Reading a Binding Surface on a DUF7344 Domain Protein

How does a small protein hold on to a surface that is greasy in the middle and charged around the edges? That is the chemical problem here. The target's site is mostly helical: leucines, valines and alanines form an oily strip, while arginines, a lysine and several acids stand close by. A binder has to cover the oil without stranding a charge, and answer the charges without giving up the oil.

The target is the DUF7344 domain-containing protein from Halovivax, and the binder is a 92-residue minibinder with three helices. Structures and outcomes alike are computed: each verdict comes from a structure prediction model's view of the interface, and no experiment has confirmed any of them.

Target sequence: MPETVVDGDGSTVWRLLGEPRRHHVLRHLDDTGETTTADLSRAITEYCDGDDEQVRLALRHVDVPKLADADVLEYDPERDRIEPTPRVETLCAVLDAVDERLE
Starting binder, the first parent sequence: MSELEELYEIFDEAFDEVVEIVKEYMEKNGFSSEEYREIIRLLEEIFEEVFEIVEKALEKEGEDKLDPDIELLEDIMDIVVHKIFEYLERNR

The predicted pose of the binder on its target:
């Protein structure tokens, strides 16, 4: 069981607290643009639990699909190509605003 | 109901849920009444600013894609909550 804060909505929120990959994914996309899951995992693994292979698997199966569903990125799994959309900048602006207030 | 109004309602409901979870965390971790009020005020300010950022971005894009916009709000909420709990951990 990942975390003990469990209710309908609370359990979903608390599960994501142990998975900081999405913040680092967004910052990397904003900095570099087009990328691959291989390059992305190598860039962010030091900030994540697990080794590069485990991080890349999580990116491919969890984070990339979730961001693609929100039109934050476009993913071509055959070519392992990730292209950011302008929504990456929007999400990074959200991160900046939150960081500034929580200083 | 317009798309933006519907998104605001979804955002507002998500915010209320986050507030309840944060209140529970603070009660379990012994935050003072003063800290409690300060953190709730901070959350309100954060959610107002975040929705303003999103609203402006969506107005630039046009209005006709509700499902990806709902998914965007969910991604935003996941990110914001993660940051809030990192903050609470630092301050307990």
């Amino acid at each position: 069981m990942p975390e003990t804060v469990v209710d309908g909505d609370g359990s979903t929120v608390w599960r994501l607290l142990g998975e900081p990959r999405r913040h680092h994914v967004l910052r990397h996309l904003d900095d570099t643009g087009e990328t691959t899951t291989a390059d992305l995992s190598r860039a962010i693994t030091e900030y994540c639990d697990g080794d590069d292979e485990q991080v890349r698997l999580a990116l491919r199966h969890v984070d990339v699909p979730k961001l693609a569903d929100a039109d934050v990125l476009e993913y071509d799994p055959e070519r392992d190509r990730i292209e950011p959309t302008p929504r990456v900048e929007t999400l990074c602006a959200v991160l900046d605003a939150v960081d500034e207030r929580l200083e | 109901m317009s798309e933006l109004e519907e998104l605001y309602e979804i955002f507002d409901e998500a915010f209320d849920e986050v507030v309840e979870i944060v209140k529970e965390y603070m009660e379990k971790n012994g935050f003072s009444s003063e800290e409690y009020r300060e953190i709730i005020r901070l959350l309100e300010e954060i959610f107002e600013e975040v929705f303003e950022i999103v609203e402006k971005a969506l107005e630039k894009e046009g209005e006709d894609k509700l499902d990806p916009d709902i998914e965007l709000l969910e991604d935003i909420m996941d990110i914001v909550v993660h940051k809030i709990f990192e903050y609470l951990e630092r301050n307990r």

Each trial changes the current parent sequence. A replacement predicted to improve binding is carried forward; any other is dropped.

Trial 1. True or false: relative to the parent sequence, P68→E would favor binding to the target. The binder's P68 sits in the loop before the third helix, where it rests against the target's D71 and its backbone hydrogen-bonds to the target's R87. Prediction: False; binding would be about unchanged, so P68 stays. E68 keeps both contacts. The likely reason is that a hydrogen bond made by the backbone can survive a change of side chain.

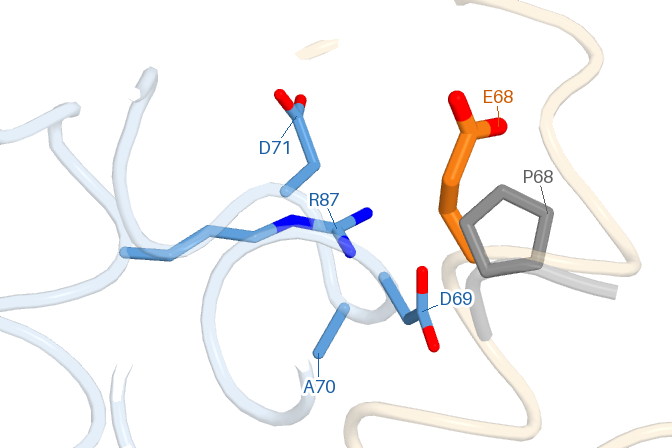
P68→E in close-up, with the old side chain gray, the new one orange, and the target's D69, A70, D71 and R87 blue. In every panel, a dashed line is a polar contact in that particular model; the description keeps to bonds found in a majority of the models.

Trial 2. Is binding impaired by D75→L? D75, on the binder's third helix, lies against the target's K66 and forms a salt bridge with it. Prediction: Not at all; it's enhanced, by a plain margin, and L75 joins the parent sequence. L75 gives up the salt bridge but still covers K66 and now reaches the target's L67. Nearby, the binder's I46, I79 and I84 gain contacts with V98, V94 and L102, while L42 loses its own. Greasy contact with L67 probably repays the lost charge pair.

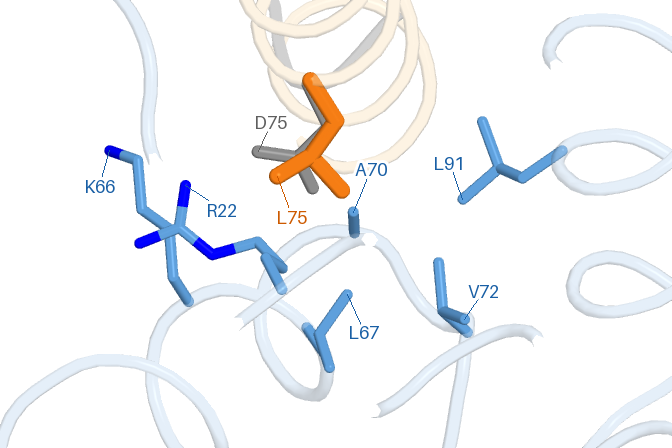
D75→L in close-up, with the target's R22, K66, L67, A70, V72 and L91.

Trial 3. Could you give a verdict on K28→E: a help, a hindrance, or neither for binding the target? K28 is on the binder's first helix, at the margin, and only grazes the target's G8 and G10. Prediction: Neither, really; K28 stays. E28 has no steady contact with the target. Even a reversal of charge seems to matter little where the side chain has so little to hold.

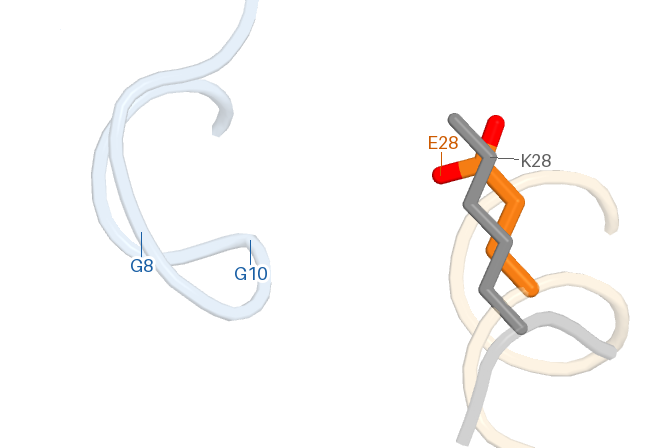
K28→E in close-up, with the target's G8 and G10.

Trial 4. True or false: I79→T would favor binding, relative to the parent sequence. I79 faces the target from the middle of the third helix and nestles against H23, V94 and L95. Prediction: False; it would disfavor binding, and I79 is kept. T79 still meets H23 and L95 but loses V94. Elsewhere, the binder's I46 lets go of V98 and D78 loses a salt bridge with R22. Threonine is smaller and more polar than isoleucine, so it probably covers this oily patch less well.

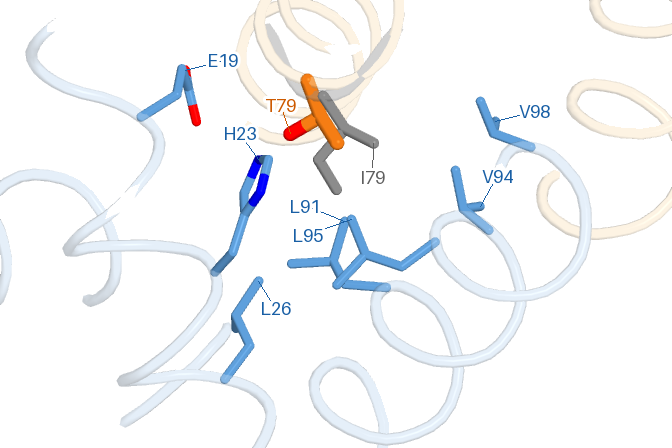
I79→T in close-up, with the target's E19, H23, L26, L91, V94, L95 and V98.

Trial 5. Is binding impaired by I21→Q? I21, on the binder's first helix, has only a light touch on the target's V13. Prediction: No, it's preserved, with no real gain either, and I21 stays. Q21 makes no steady contact. The binder's L42 regains R101 and L102, while I46 loses V98 and I79 loses V94. With so slight a contact to begin with, a polar side chain probably costs little here.

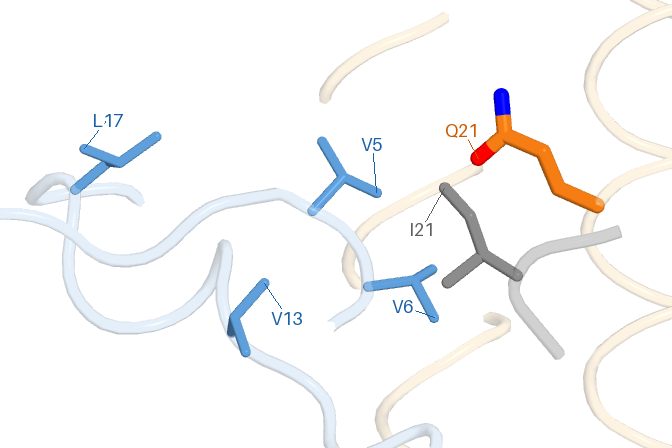
I21→Q in close-up, with the target's V5, V6, V13 and L17.

Trial 6. What is your verdict on R90→M: a help, a hindrance, or neither? R90 is near the end of the third helix and makes faint contact with the target's L102. Prediction: Neither; the parent sequence keeps R90. M90 has no steady contact, so its greasier side chain finds no use. L42 picks up R101 and L102 as I84 loses L102. The arginine's charge has no partner listed on the target, which may be why its loss goes unnoticed.

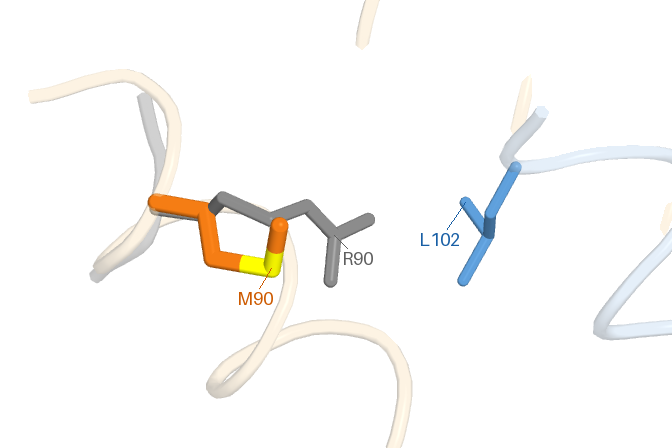
R90→M in close-up, with the target's L102.

Trial 7. True or false: Y87→I would favor binding to the target. Y87, late in the binder's third helix, lies against the target's L102. Prediction: False; it would disfavor binding, so Y87 remains. The contacts do not explain this well: I87 still covers L102, and the binder's E89 even gains a hydrogen bond to W14. Perhaps the broad aromatic ring offers something that a smaller greasy side chain cannot.

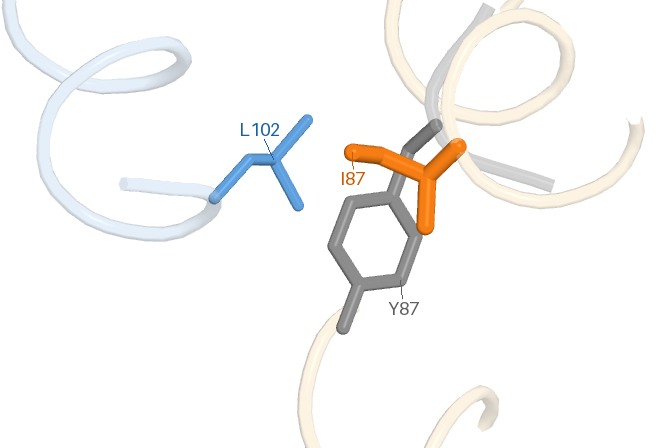
Y87→I in close-up, with the target's L102.

Trial 8. Is binding impaired by K28→R? This is the first-helix position of trial 3, where K28 brushes G8 and G10, but now the positive charge is kept. Prediction: No, it's preserved at about the same level, and K28 stays. R28 lightly touches the target's D7 and G8. Neither keeping nor reversing the charge shifts the outcome, which suggests that this edge position carries little of the binding.

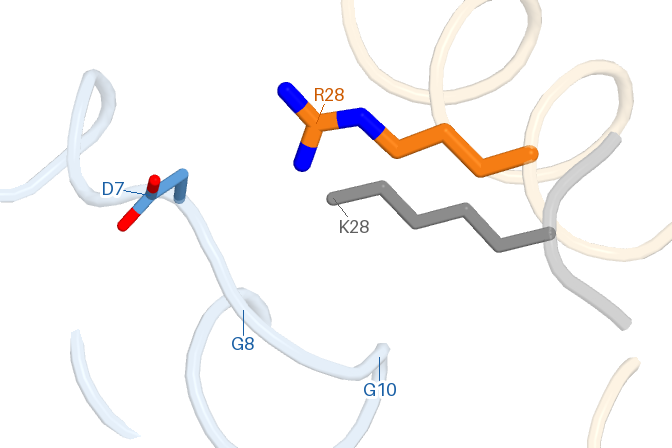
K28→R in close-up, with the target's D7, G8 and G10.

Trial 9. And L72→K: a help, a hindrance, or neither? L72 opens the binder's third helix and fits against the target's R87 and L91. Prediction: A hindrance, and a large one; L72 is kept. K72 loses L91 and sits close to R87, positive beside positive, while the binder's I76 also loses L91. The likely reason is twofold: a charge replaces a greasy side chain, and it is the wrong charge for its neighbor.

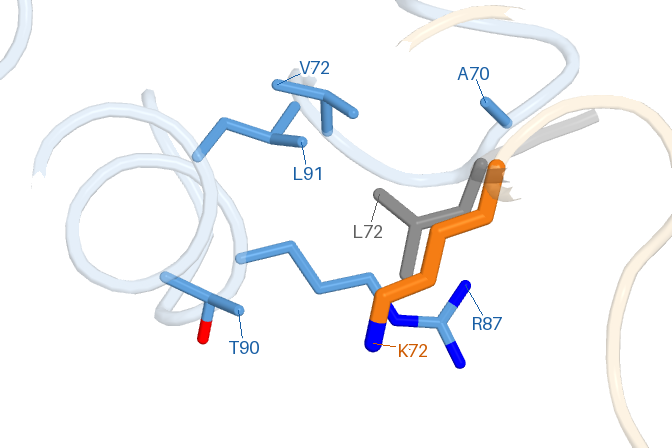
L72→K in close-up, with the target's A70, V72, R87, T90 and L91.

Trial 10. True or false: K83→R would favor binding, relative to the parent sequence. K83, on the third helix, covers the target's V98 and forms a salt bridge with D99. Prediction: False; it would disfavor binding, and K83 stays. Yet R83 keeps both contacts. The binder's I46 loses V98 and I79 loses V94, but the same two losses accompany an unchanged result in trial 5, so they are a poor explanation alone. The contacts leave this one open.

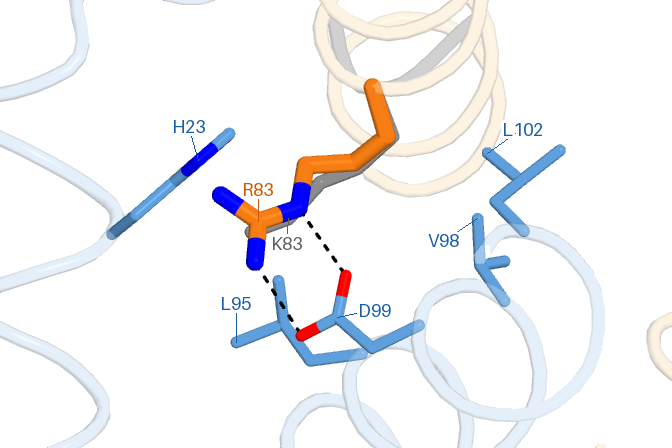
K83→R in close-up, with the target's H23, L95, V98, D99 and L102.

Trial 11. Is binding impaired by L72→A? The position is that of trial 9, with L72 against R87 and L91, but this replacement brings no charge. Prediction: Yes, impaired, though less severely than with lysine, and L72 stays again. A72 only skims A70 and R87 and no longer meets L91. Alanine is greasy but small, so the loss probably reflects missing bulk.

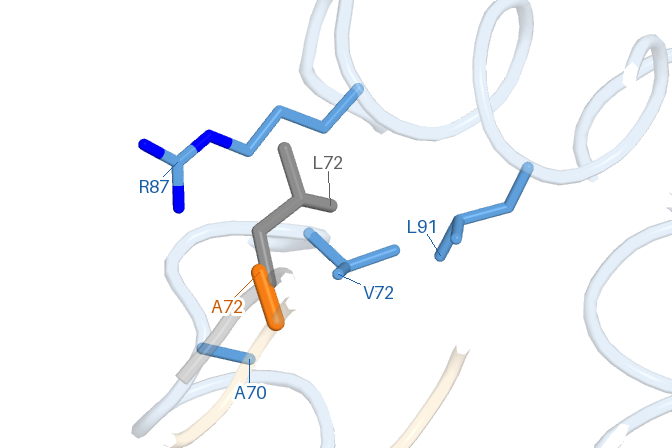
L72→A in close-up, with the target's A70, V72, R87 and L91.

Trial 12. How would you judge E74→Q: help, hindrance, or neither? E74, on the third helix, forms a salt bridge with the target's K66. Prediction: Neither, really; E74 is retained. Q74 has no steady contact, and elsewhere I76 loses L91 and I79 loses H23. Glutamine has no charge to offer K66, so this salt bridge appears to be worth little to the predicted binding.

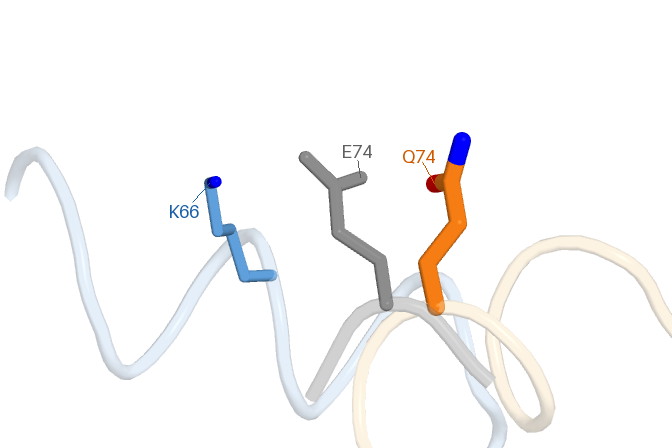
E74→Q in close-up, with the target's K66.

Trial 13. True or false: E49→D would favor binding to the target. E49, on the binder's second helix, touches the target's A97 and forms a salt bridge with R101. Prediction: True, by a plain margin, and D49 joins L75 in the parent sequence. D49 keeps the salt bridge but gives up A97, while the binder's I21 settles against P2. The shorter acid still carries the charge that R101 calls for, but the contacts do not show why it should do better.

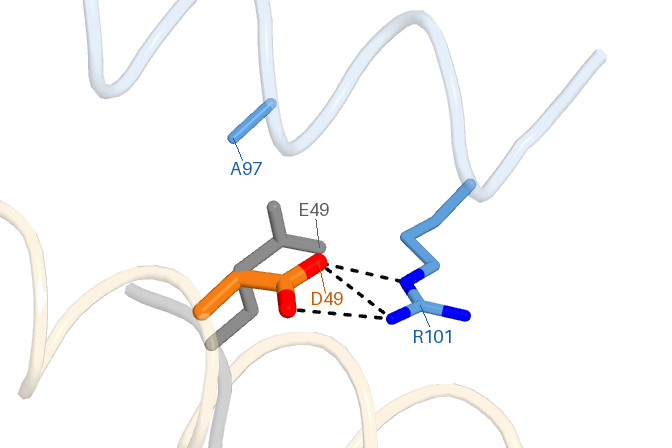
E49→D in close-up, with the target's A97 and R101.

Trial 14. Is binding impaired by L72→K, now that the parent sequence contains D49? L72 still lies against R87 and L91. Prediction: Yes, impaired, and again by a large margin; L72 stays. K72 touches R87, but as one positive charge beside another, and L91 is lost. I21 also loses P2 and I84 loses L102. The explanation offered in trial 9 still fits: this place seems to need grease, not a positive charge.

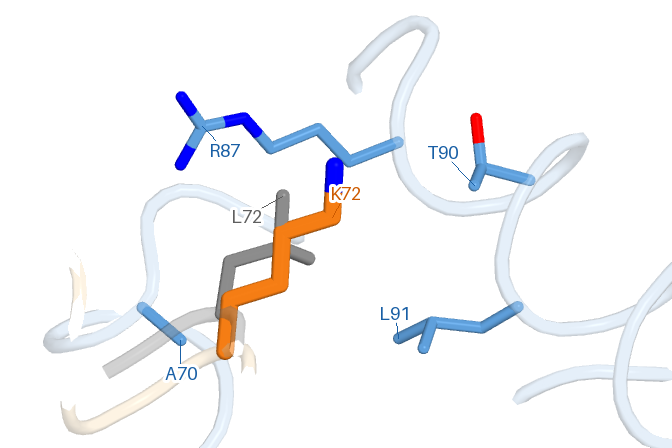
L72→K in close-up on the parent sequence with D49, with the target's A70, R87, T90 and L91.

Trial 15. Your verdict on V81→L: a help, a hindrance, or neither? V81, on the third helix, rests against the target's P2. Prediction: Neither; V81 remains. L81 finds no steady contact despite being larger and just as greasy. The P2 contact probably contributes little, since losing it leaves the outcome about the same.

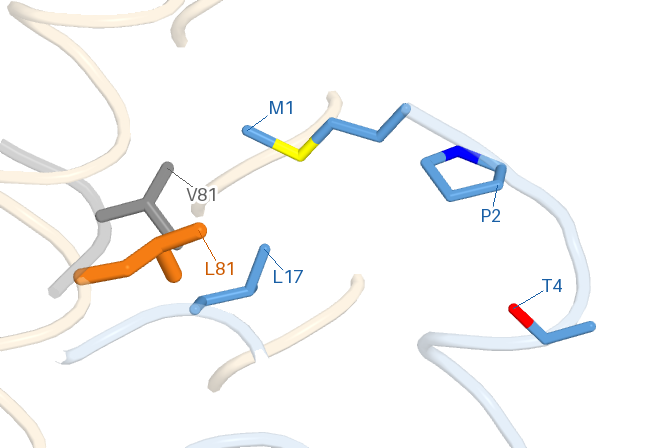
V81→L in close-up, with the target's M1, P2, T4 and L17.

Trial 16. True or false: E45→L would favor binding, relative to the parent sequence. E45, on the second helix, lies against the target's R101 and forms a salt bridge with it. Prediction: False; binding would be about unaffected, so E45 stays. L45 still covers R101 but cannot pair with its charge, and I21 loses P2. The nearby D49 keeps its own salt bridge with R101, which may be why the loss is tolerated.

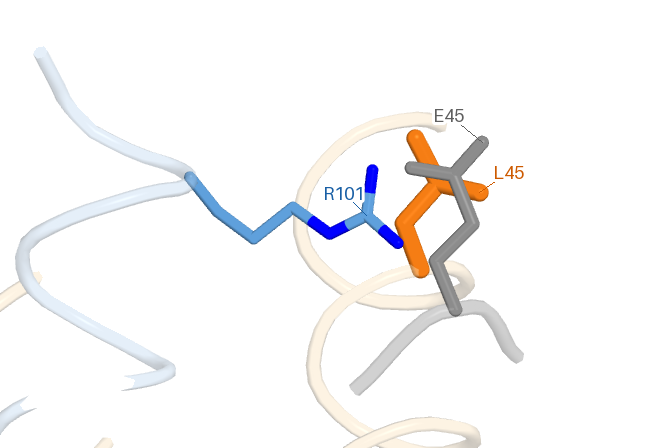
E45→L in close-up, with the target's R101.

The best design overall is therefore the starting binder with D75→L + E49→D, predicted to bind far better than the start.

Final binder sequence: MSELEELYEIFDEAFDEVVEIVKEYMEKNGFSSEEYREIIRLLEEIFEDVFEIVEKALEKEGEDKLDPDIELLELIMDIVVHKIFEYLERNR

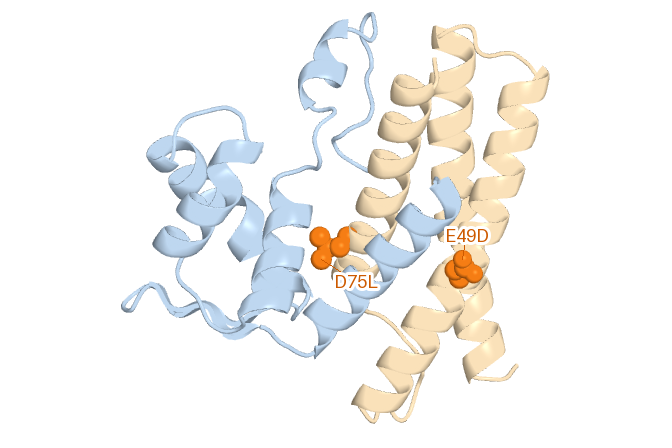
The whole final complex, with the target pale blue, the binder pale orange, and the side chains that differ from the start, D49 and L75, as orange spheres.

What does this target want from a binder? The predictions favor grease along the oily strip. L72 is the clearest case: it needs a large greasy side chain against R87 and L91, since alanine weakens the predicted binding and lysine weakens it greatly, twice. I79 should stay greasy too, facing H23, V94 and L95. At position 75, leucine over K66 and L67 is favored over an acid. The binder's V50 and I53 also cover V94 in the model, but they are untested.

At the rim, charge has its place. An acid at position 49 answers R101, with aspartate favored over glutamate for reasons the contacts leave unclear. K83 pairs with D99 and is best left as lysine, and Y87 is best left aromatic over L102; the evidence for each is a single replacement. The salt bridges from E45 and E74 look dispensable, at least one at a time.

What should be avoided? Above all, a positive charge beside R87 at position 72; next, shrinking the greasy side chains at 72 or 79. Positions 21, 28, 68, 81 and 90 tolerate the replacements tried, so they promise little gain from similar changes.